Redesigning a nanobody against a Streptomyces cold-shock protein, question by question

The target is a cold-shock protein from Streptomyces, a member of a family of small proteins that bind nucleic acids. The chain shown may be one domain of it.

Target sequence: MPTGVVKWYDPERGIGVIIASDGTHPEVRAERQAVSDSLALRSGERVRFDIWRDATGVWANNIHRVDGIPPGSPRG

The binder is a nanobody, numbered sequentially along its chain.

Starting binder sequence: QVQLVQSGGGLVQAGGSLRLSCAASVRLSSIAVIGWYRQAPGKQRELVADIFIDGGTRYADSGKGRFTISRDNAKNTVYLQMNRLKPEDTAVYYCHAILLDEPDGEAWGQGTQVTVSS

Computed backbone of the complex, before any changes:
């Protein structure tokens, strides 16, 4: 399952870019509706996501934050 | 207008070691990922190793187990330690950085030749 680091995210427009840690196309587009909790991404954080490709580009779906939060820790 | 100043490189016999350095003109905390690519004559430029802002690293299979990337945040510098060098490692090595918070923010170093003689 792909992971990457958020390069930038514009919370007003709900768009941004993730640098994937694998693959030959390191930049993947991110939109607000693809973020699982609908909260704004922050630059520099690590995320997990699915990759989806269409005629307009390469997109991240099902985006989840992974670093800095212990697994199964809802009190964070 | 980020500048990456490379140092290190040169001629070394097979089995030897070199350390490449790349000093950035900005704090490493402003860089999403920084590392090295290399290009041998007649081949495409390829990733060698890089390190993400959170400390995550990537290594190409060709140098895995022989190359180590590290950083010194106080000096805004990233290092590539290359051990057990082979003639196949001969290439021009380029430092590369992708900036946080800048959609078009990336920079390349000028390149340094590494030549490994048999």
């Amino acid at each position: 399952m792909p992971t990457g680091v958020v390069k930038w995210y514009d919370p007003e427009r709900g768009i941004g870019v993730i640098i994937a840690s694998d693959g030959t196309h390191p930049e993947v587009r991110a939109e607000r509706q693809a973020v699982s909790d609908s909260l704004a991404l922050r630059s520099g954080e690590r995320v997990r996501f699915d990759i989806w490709r269409d005629a307009t580009g390469v997109w991240a779906n099902n985006i989840h934050r992974v670093d800095g939060i212990p697994p199964g820790s809802p009190r964070g | 207008q980020v500048q990456l100043v490379q140092s290190g490189g040169g001629l070394v016999q097979a089995g030897g070691s070199l350390r490449l350095s790349c000093a950035a003109s900005v704090r490493l905390s402003s860089i999403a990922v920084i590392g090295w690519y290399r290009q041998a004559p007649g081949k495409q430029r390829e990733l060698v190793a890089d390190i993400f802002i959170d400390g995550g690293t990537r290594y190409a299979d060709s140098g895995k187990g022989r190359f180590t990337i590290s950083r010194d945040n106080a000096k805004n510098t990233v290092y590539l330690q290359m051990n057990r060098l082979k003639p196949e490692d001969t290439a021009v090595y380029y430092c590369h950085a992708i900036l946080l918070d800048e959609p078009d923010g990336e920079a390349w170093g000028q390149g340094t030749q590494v030549t490994v003689s048999s």

The site combines greasy and charged surface. Target strands supply Val5, Lys7, Trp8, Ile19, Ala20, Gly44 and Arg46, while loops add Ser21 and Ser43. In the starting model, the binder's CDR2 lies over Val5, Ile19, Ser21 and Arg46, and its CDR3 runs along Lys7, Trp8 and Ser43. Nothing here is measured in a laboratory: the structures are computed, and each effect is called from how a structure prediction model scores the interface. Each design is compared with the parent sequence, meaning the best one so far.

Q: What happens to binding in the F52I + L99Y variant, with one substitution in CDR2 and one in CDR3?

A: It likely goes down, by a large margin, so the parent sequence stays. Binder Phe52 rests on target Val5, Ile19 and Ser21, while Leu99 only grazes Lys7. With both changed, the model settles on no reliable placement. Isoleucine is still greasy but lacks an aromatic ring, which may matter here; Tyr99 could also contribute.

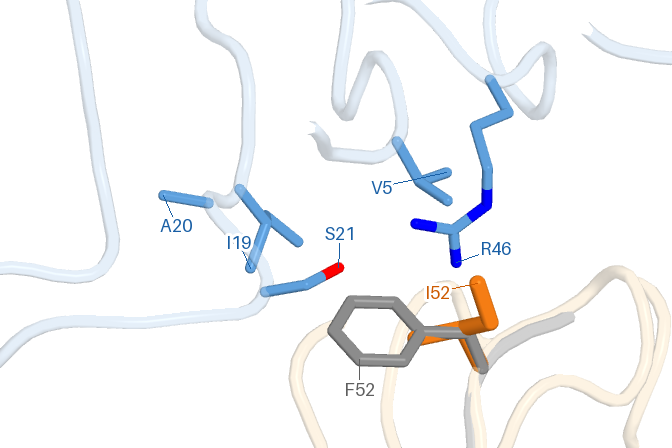
F52I laid onto the parent's pose, with the old side chain gray, the new one orange and target residues, including Val5, Ile19 and Ser21, blue. In every panel, a dashed line is a polar contact in that particular model; only those that persist from model to model count as bonds in the text.

Q: Would you expect G56Y + T57I, both in CDR2, to destabilise the binder–target complex?

A: No, the complex is likely stabilised, and this design becomes the new parent sequence. Gly56 has no side chain and merely brushes target Arg46; Tyr56 lies against both Ser21 and Arg46. Residue 57 has no steady target contact before or after. Arg58 loses its side-chain hydrogen bond to the backbone of Ala20, a cost the added tyrosine surface may outweigh.

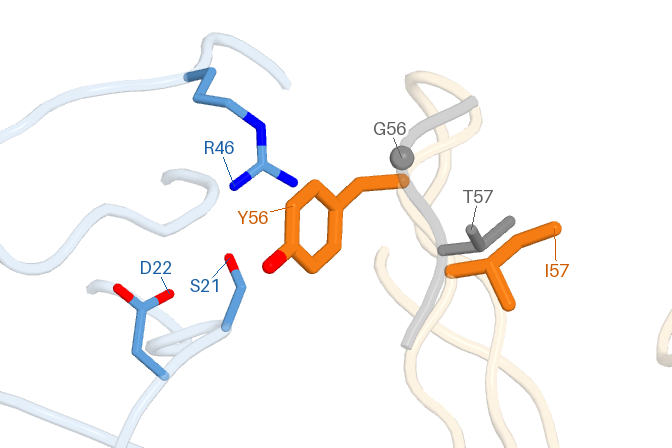
G56Y and T57I beside target Ser21, Asp22 and Arg46.

Q: Is F52Y + I53Q + G105E, two substitutions in CDR2 and one in CDR3, a gain-of-affinity change?

A: No, it is predicted to reduce affinity greatly, and the parent sequence is kept. Phe52 covers Val5, Ile19 and Ser21, whereas Ile53 and Gly105 have only slight contact, with Val5 and Gly44 and with Lys7 respectively. The variant's pose is too uncertain to read. Tyr52 keeps the ring but adds a polar hydroxyl, and Gln53 is polar too, so both may suit the greasy patch poorly.

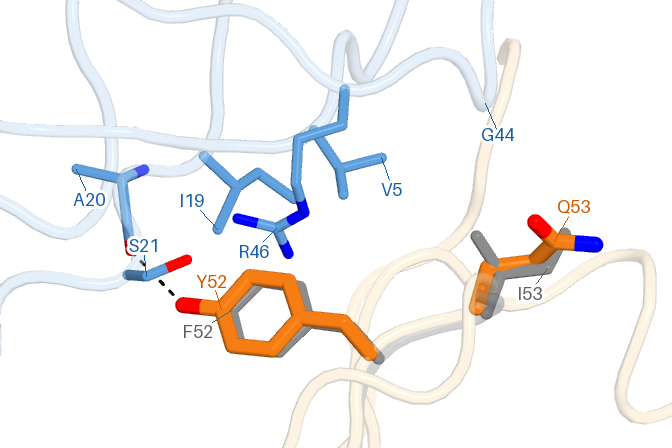
F52Y and I53Q near target Val5, Ile19, Ser21 and Gly44.

Q: Rate R58K + L99F + L100V, one substitution in CDR2 and two in CDR3: helps, hurts, or neutral?

A: Hurts, and badly, according to the prediction; the parent sequence is unchanged. Leu100 sits on Lys7, Ser43 and Gly44, but the smaller Val100 reaches only Ser43. Lys58 has just light contact with Ser21, Asp22 and Gly23, where Arg58 held Ser21 firmly. Residue 99 stays at the margin, and the unchanged Phe52 loses Ile19. Lost side-chain bulk at position 100 is a plausible part of the cause.

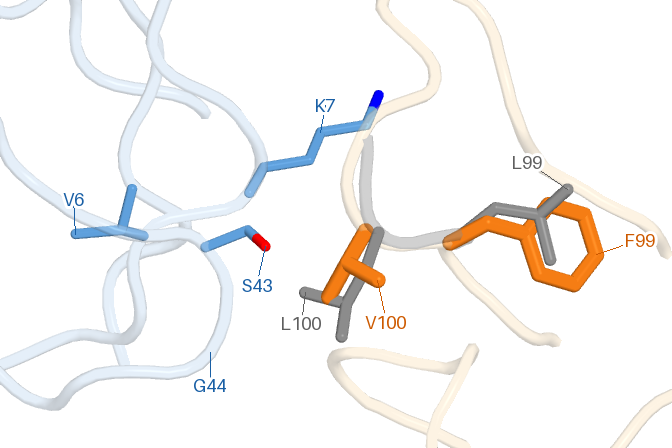
L100V and L99F near target Lys7, Ser43 and Gly44.

Q: After S30T + L100K + E102D, one substitution in CDR1 and two in CDR3, how well does this binder bind?

A: Probably less well than before, a plain loss, so the parent sequence remains. Lys100 keeps Ser43 but gives up Lys7 and Gly44. The backbone hydrogen bond from residue 102 to Lys7 also disappears, while residue 30 touches nothing steadily in either version. A positive charge at position 100 probably sits badly beside the target's own lysine.

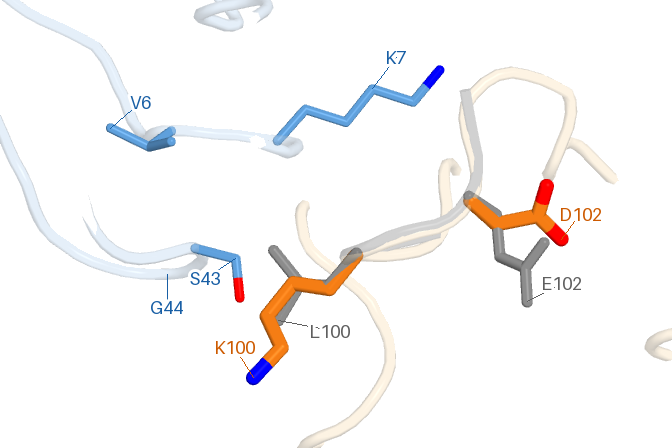
L100K and E102D near target Lys7, Ser43 and Gly44.

Q: What happens to binding in the L99F + L100D + G105D variant, changed only in CDR3?

A: It likely goes down sharply, and the parent sequence carries on. Leu100 is the main contact among the three, lying on Lys7, Ser43 and Gly44; Leu99 and Gly105 just skim Lys7. No dependable pose emerges for the variant. Aspartate might be expected to attract Lys7, but it cannot replace leucine's greasy surface, which may be the larger loss.

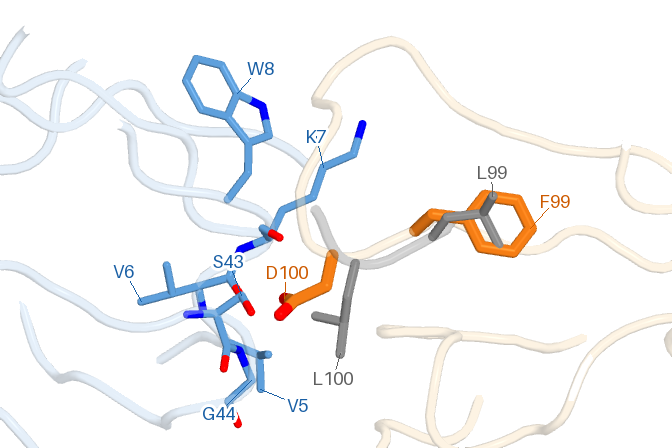
L100D and L99F laid onto the parent's pose, near target Lys7, Ser43 and Gly44.

Q: Would you expect D54E + R58K, two charge-preserving substitutions in CDR2, to destabilise the binder–target complex?

A: Yes, the complex is likely destabilised, and heavily; the parent sequence holds. Asp54 forms a salt bridge with target Arg46, and Arg58 rests on Ser21. The model becomes unsure of the arrangement once both change. Glutamate has the same charge on a longer side chain, so size as well as charge may count, though R58K could be responsible instead.

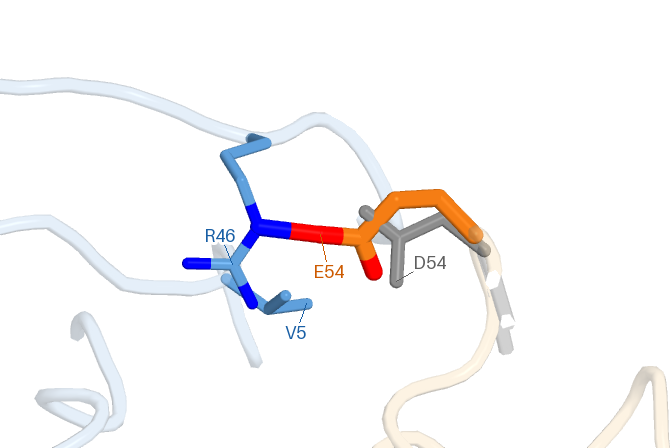
D54E beside target Val5 and Arg46.

Q: Is Y56N + P103M, one substitution in CDR2 and one in CDR3, a gain-of-affinity change?

A: No, the prediction is a large drop in affinity, and the parent sequence stands. Asn56 still meets Arg46 but loses Ser21, consistent with a smaller side chain that has no ring. Met103 keeps both the backbone hydrogen bond to Lys7 and the contact with Trp8, and Arg58 even gains a side-chain hydrogen bond to the backbone of Ser21. These contacts do not fully explain so large a fall.

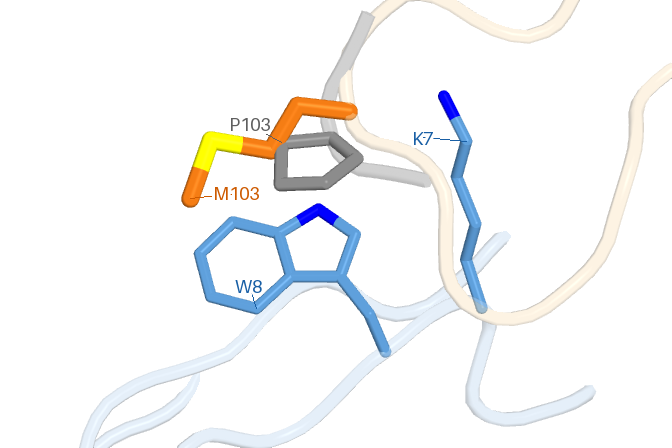
P103M beside target Lys7 and Trp8.

Q: Rate Y56R + L100F + G105Q, one substitution in CDR2 and two in CDR3: helps, hurts, or neutral?

A: Hurts, with a large predicted loss; the parent sequence is retained. Tyr56 covers Ser21 and Arg46, Leu100 covers Lys7, Ser43 and Gly44, and Gly105 lightly meets Lys7. None of these contacts can be traced in the variant, whose pose is unreliable. Arg56 would bring a positive charge towards Arg46, a likely source of repulsion, but the three changes cannot be separated.

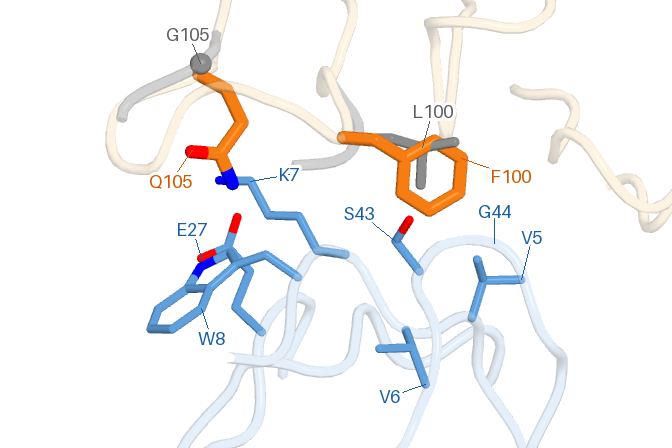
L100F and G105Q laid onto the parent's pose, near target Lys7, Ser43 and Gly44.

Q: After F52G + Y56G, both in CDR2, how well does this binder bind?

A: Probably much less well than before, so the parent sequence is not replaced. Two aromatic side chains vanish together, one from Val5, Ile19 and Ser21, the other from Ser21 and Arg46, and the modelled complex loses its definition. Gly56 also occurs in the starting binder, which has a readable pose, so losing Phe52 may be the heavier blow.

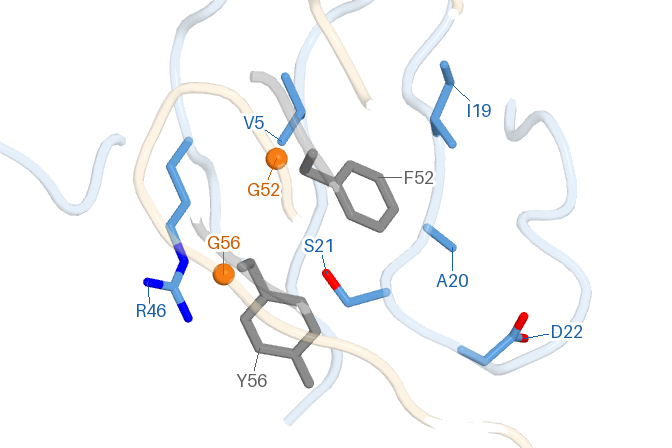
F52G and Y56G near target Val5, Ile19, Ser21 and Arg46.

Q: What happens to binding in the F52M + D101R + P103W variant, with one substitution in CDR2 and two in CDR3?

A: It likely goes down steeply, leaving the parent sequence in place. Phe52 holds the Val5, Ile19 and Ser21 patch; Asp101 bonds to Ser43 and, backbone to backbone, to Lys7; Pro103 meets Trp8 and Lys7. The variant shows no trustworthy placement. Arg101 would put a positive charge near Lys7, one probable problem among three changes.

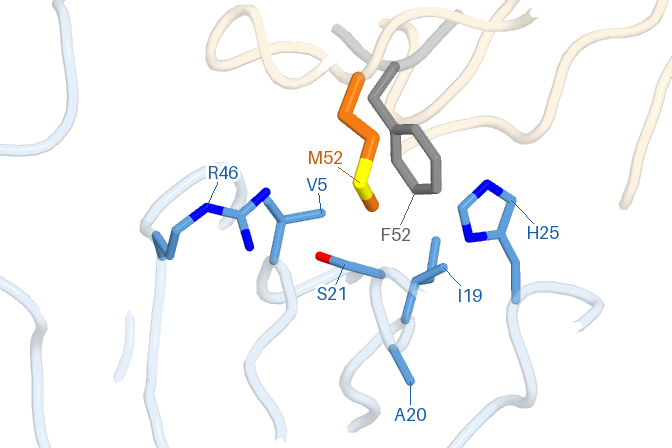
F52M near target Val5, Ile19 and Ser21.

Q: Would you expect L100I + D101L, neighbours in CDR3, to destabilise the binder–target complex?

A: Yes, the complex is likely destabilised, again by a wide margin, and the parent sequence persists. Leu100 lies on Lys7, Ser43 and Gly44, while Asp101 hydrogen-bonds to Ser43 and pairs with Lys7 through the backbone. The new pose cannot be trusted. Leu101 has no polar side-chain group to bond with Ser43, which may explain much of the loss.

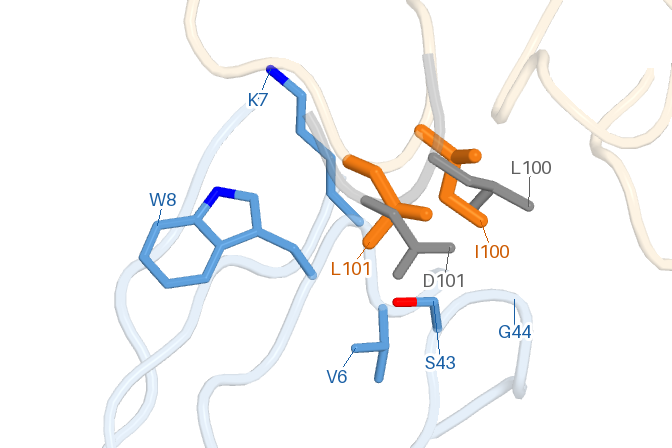
L100I and D101L near target Lys7, Ser43 and Gly44.

Q: Is Y56R + P103W, one substitution in CDR2 and one in CDR3, a gain-of-affinity change?

A: No, affinity is predicted to fall far, and the parent sequence survives. Tyr56 touches Ser21 and Arg46; Pro103 touches Trp8 and bonds to Lys7 through its backbone. Neither replacement has a settled position. Like charges at Arg56 and target Arg46 may repel, although Trp103 could be equally to blame.

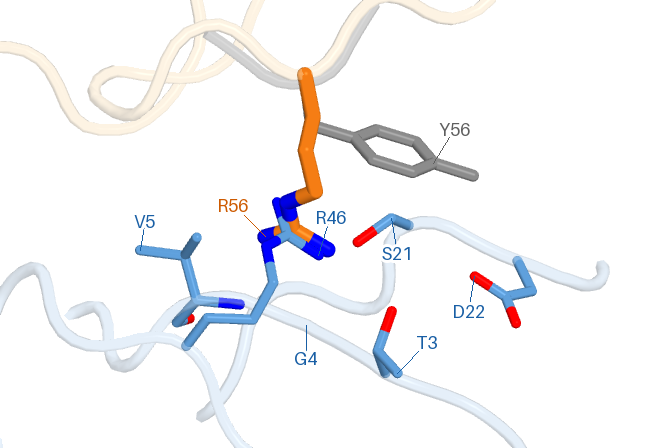
Y56R laid onto the parent's pose, near target Ser21, Asp22 and Arg46.

Q: Rate F52V + I53L, adjacent in CDR2: helps, hurts, or neutral?

A: Hurts, with another large predicted decline; the parent sequence is kept. Val52 retains Val5 but loses Ile19 and Ser21, as expected of a smaller side chain. Leu53 improves its hold on Val5 and Gly44, and Asp54 gains a hydrogen bond to Ser21. Against that, Tyr56 leaves Arg46 for Asp22, Arg58 leaves Ser21, and Ile98 leaves Ile19.

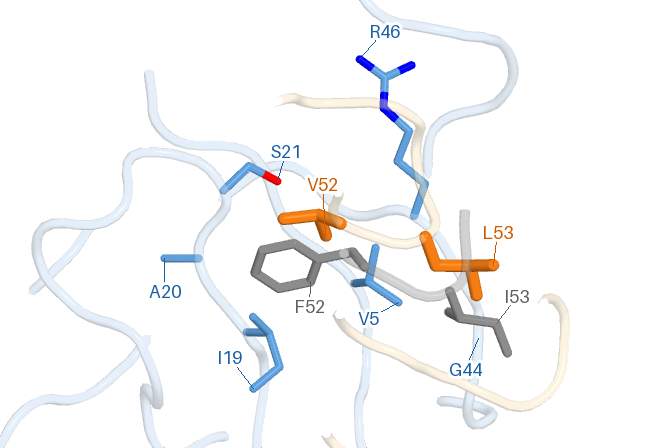
F52V and I53L near target Val5, Ile19, Ser21 and Gly44.

Q: After R58Y + I98F + L99V, one substitution in CDR2 and two in CDR3, how well does this binder bind?

A: Probably better than before, and this design becomes the parent sequence. Tyr58 trades Arg58's contact with Ser21 for Asp22 and Gly23. Phe98 keeps Ile98's contacts with Lys7 and Ile19 and extends to Pro26 and Glu27. Val99 still only grazes Lys7, and Gly105 gains a backbone hydrogen bond to Lys7. Larger aromatic surfaces probably help, but the three changes share the credit.

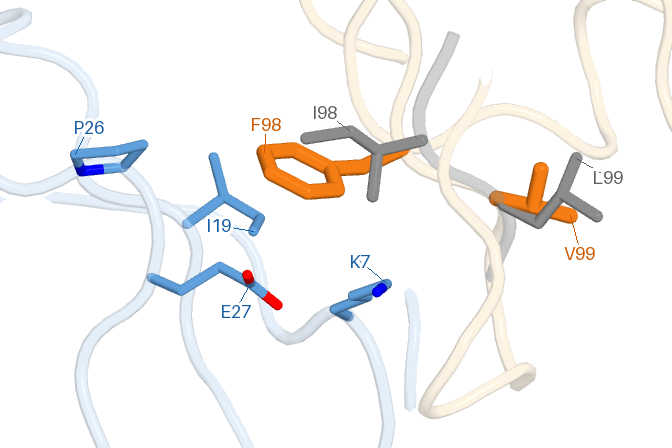
I98F and L99V near target Lys7, Ile19, Pro26 and Glu27.

Q: What happens to binding in the Y58K + V99D variant, with one substitution in CDR2 and one in CDR3?

A: It likely goes down, by a large amount, so the parent sequence stays. Tyr58 lies on Asp22 and Gly23, and Val99 barely reaches Lys7. On charge alone, Lys58 might attract Asp22 and Asp99 might attract Lys7, yet the model finds no convincing pose. Losing the tyrosine ring may cost more than the charges return.

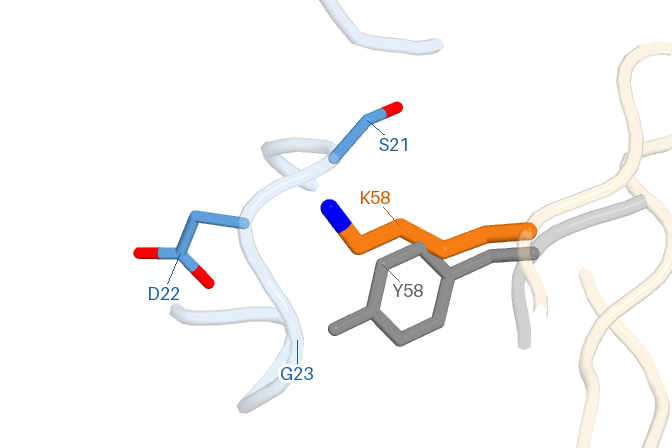
Y58K near target Ser21, Asp22 and Gly23.

Q: Would you expect F52D + Y58K, both in CDR2, to destabilise the binder–target complex?

A: Yes, the complex is likely destabilised, and severely; the parent sequence is untouched. Phe52 sits on Val5, Ile19 and Ser21, and Tyr58 on Asp22 and Gly23. Both contacts become unreadable in an uncertain pose. Asp52 would set a charge against greasy Val5 and Ile19, a probable mismatch, while Y58K removes a second ring.

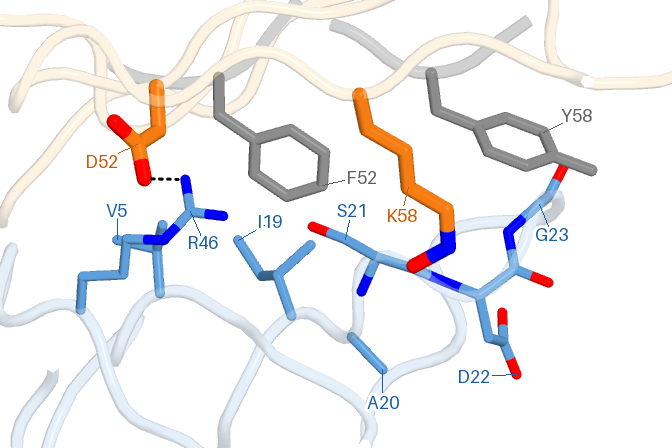
Y58K and F52D near target Val5, Ile19, Asp22 and Gly23.

Q: Is F98S + L100F + G105F, all in CDR3, a gain-of-affinity change?

A: No, a large loss of affinity is expected, and the parent sequence remains. Ser98 has only faint contact with Lys7, Ile19 and Glu27, and none with Pro26. Phe100 adds Val5 to Leu100's contacts, and Phe105 keeps the backbone hydrogen bond to Lys7, but Pro103 loses its own. Serine is small and polar, so the missing surface at position 98 is a likely contributor.

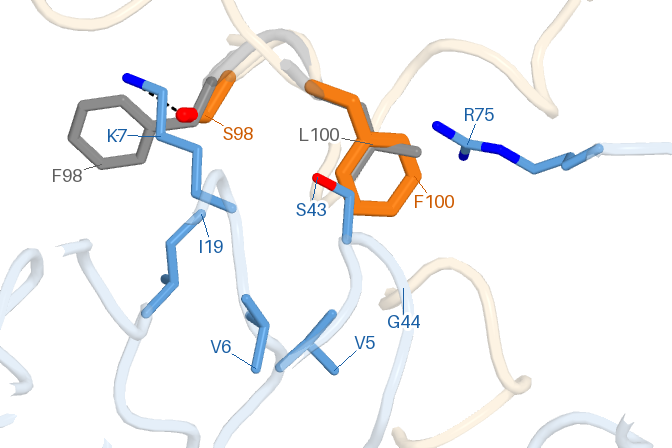
L100F and F98S near target Val5, Lys7, Ile19 and Gly44.

The overall best design carries G56Y, T57I, R58Y, I98F and L99V, and is predicted to bind far better than the starting binder.

Final binder sequence: QVQLVQSGGGLVQAGGSLRLSCAASVRLSSIAVIGWYRQAPGKQRELVADIFIDGYIYYADSGKGRFTISRDNAKNTVYLQMNRLKPEDTAVYYCHAFVLDEPDGEAWGQGTQVTVSS

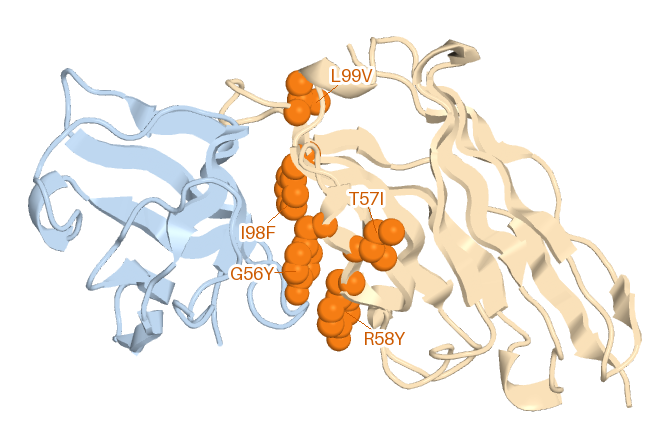
The whole final complex, with the target pale blue, the binder pale orange and the side chains that differ from the start shown as orange spheres.

What does this target want from a binder? The predictions favor aromatic side chains across the CDR2 face: Phe52 over Val5, Ile19 and Ser21, Tyr56 over Ser21 and Arg46, and Tyr58 by Asp22 and Gly23. In CDR3, Phe98 does similar work from Lys7 and Ile19 to Pro26 and Glu27. Position 52 looks the least forgiving: isoleucine, tyrosine, glycine, methionine, valine and aspartate all appear in losing designs, though never alone. Leu100 also seems well matched, since valine, lysine, aspartate, phenylalanine and isoleucine all accompany losses.

Polar contacts need their own places. Asp54 pairs with Arg46, Asp101 bonds to Ser43, and the CDR3 backbone makes several hydrogen bonds to Lys7. Keeping Pro103 and Gly105 is the cautious choice, because every design that changes either one fares worse. Position 99 has little contact, and valine is acceptable there in a winning combination.

What to avoid, on these predictions, is positive charge near Arg46 or Lys7, small or polar replacements for the aromatic residues, and lysine at position 58. Because most designs combine substitutions, these remain leads to test singly rather than settled rules.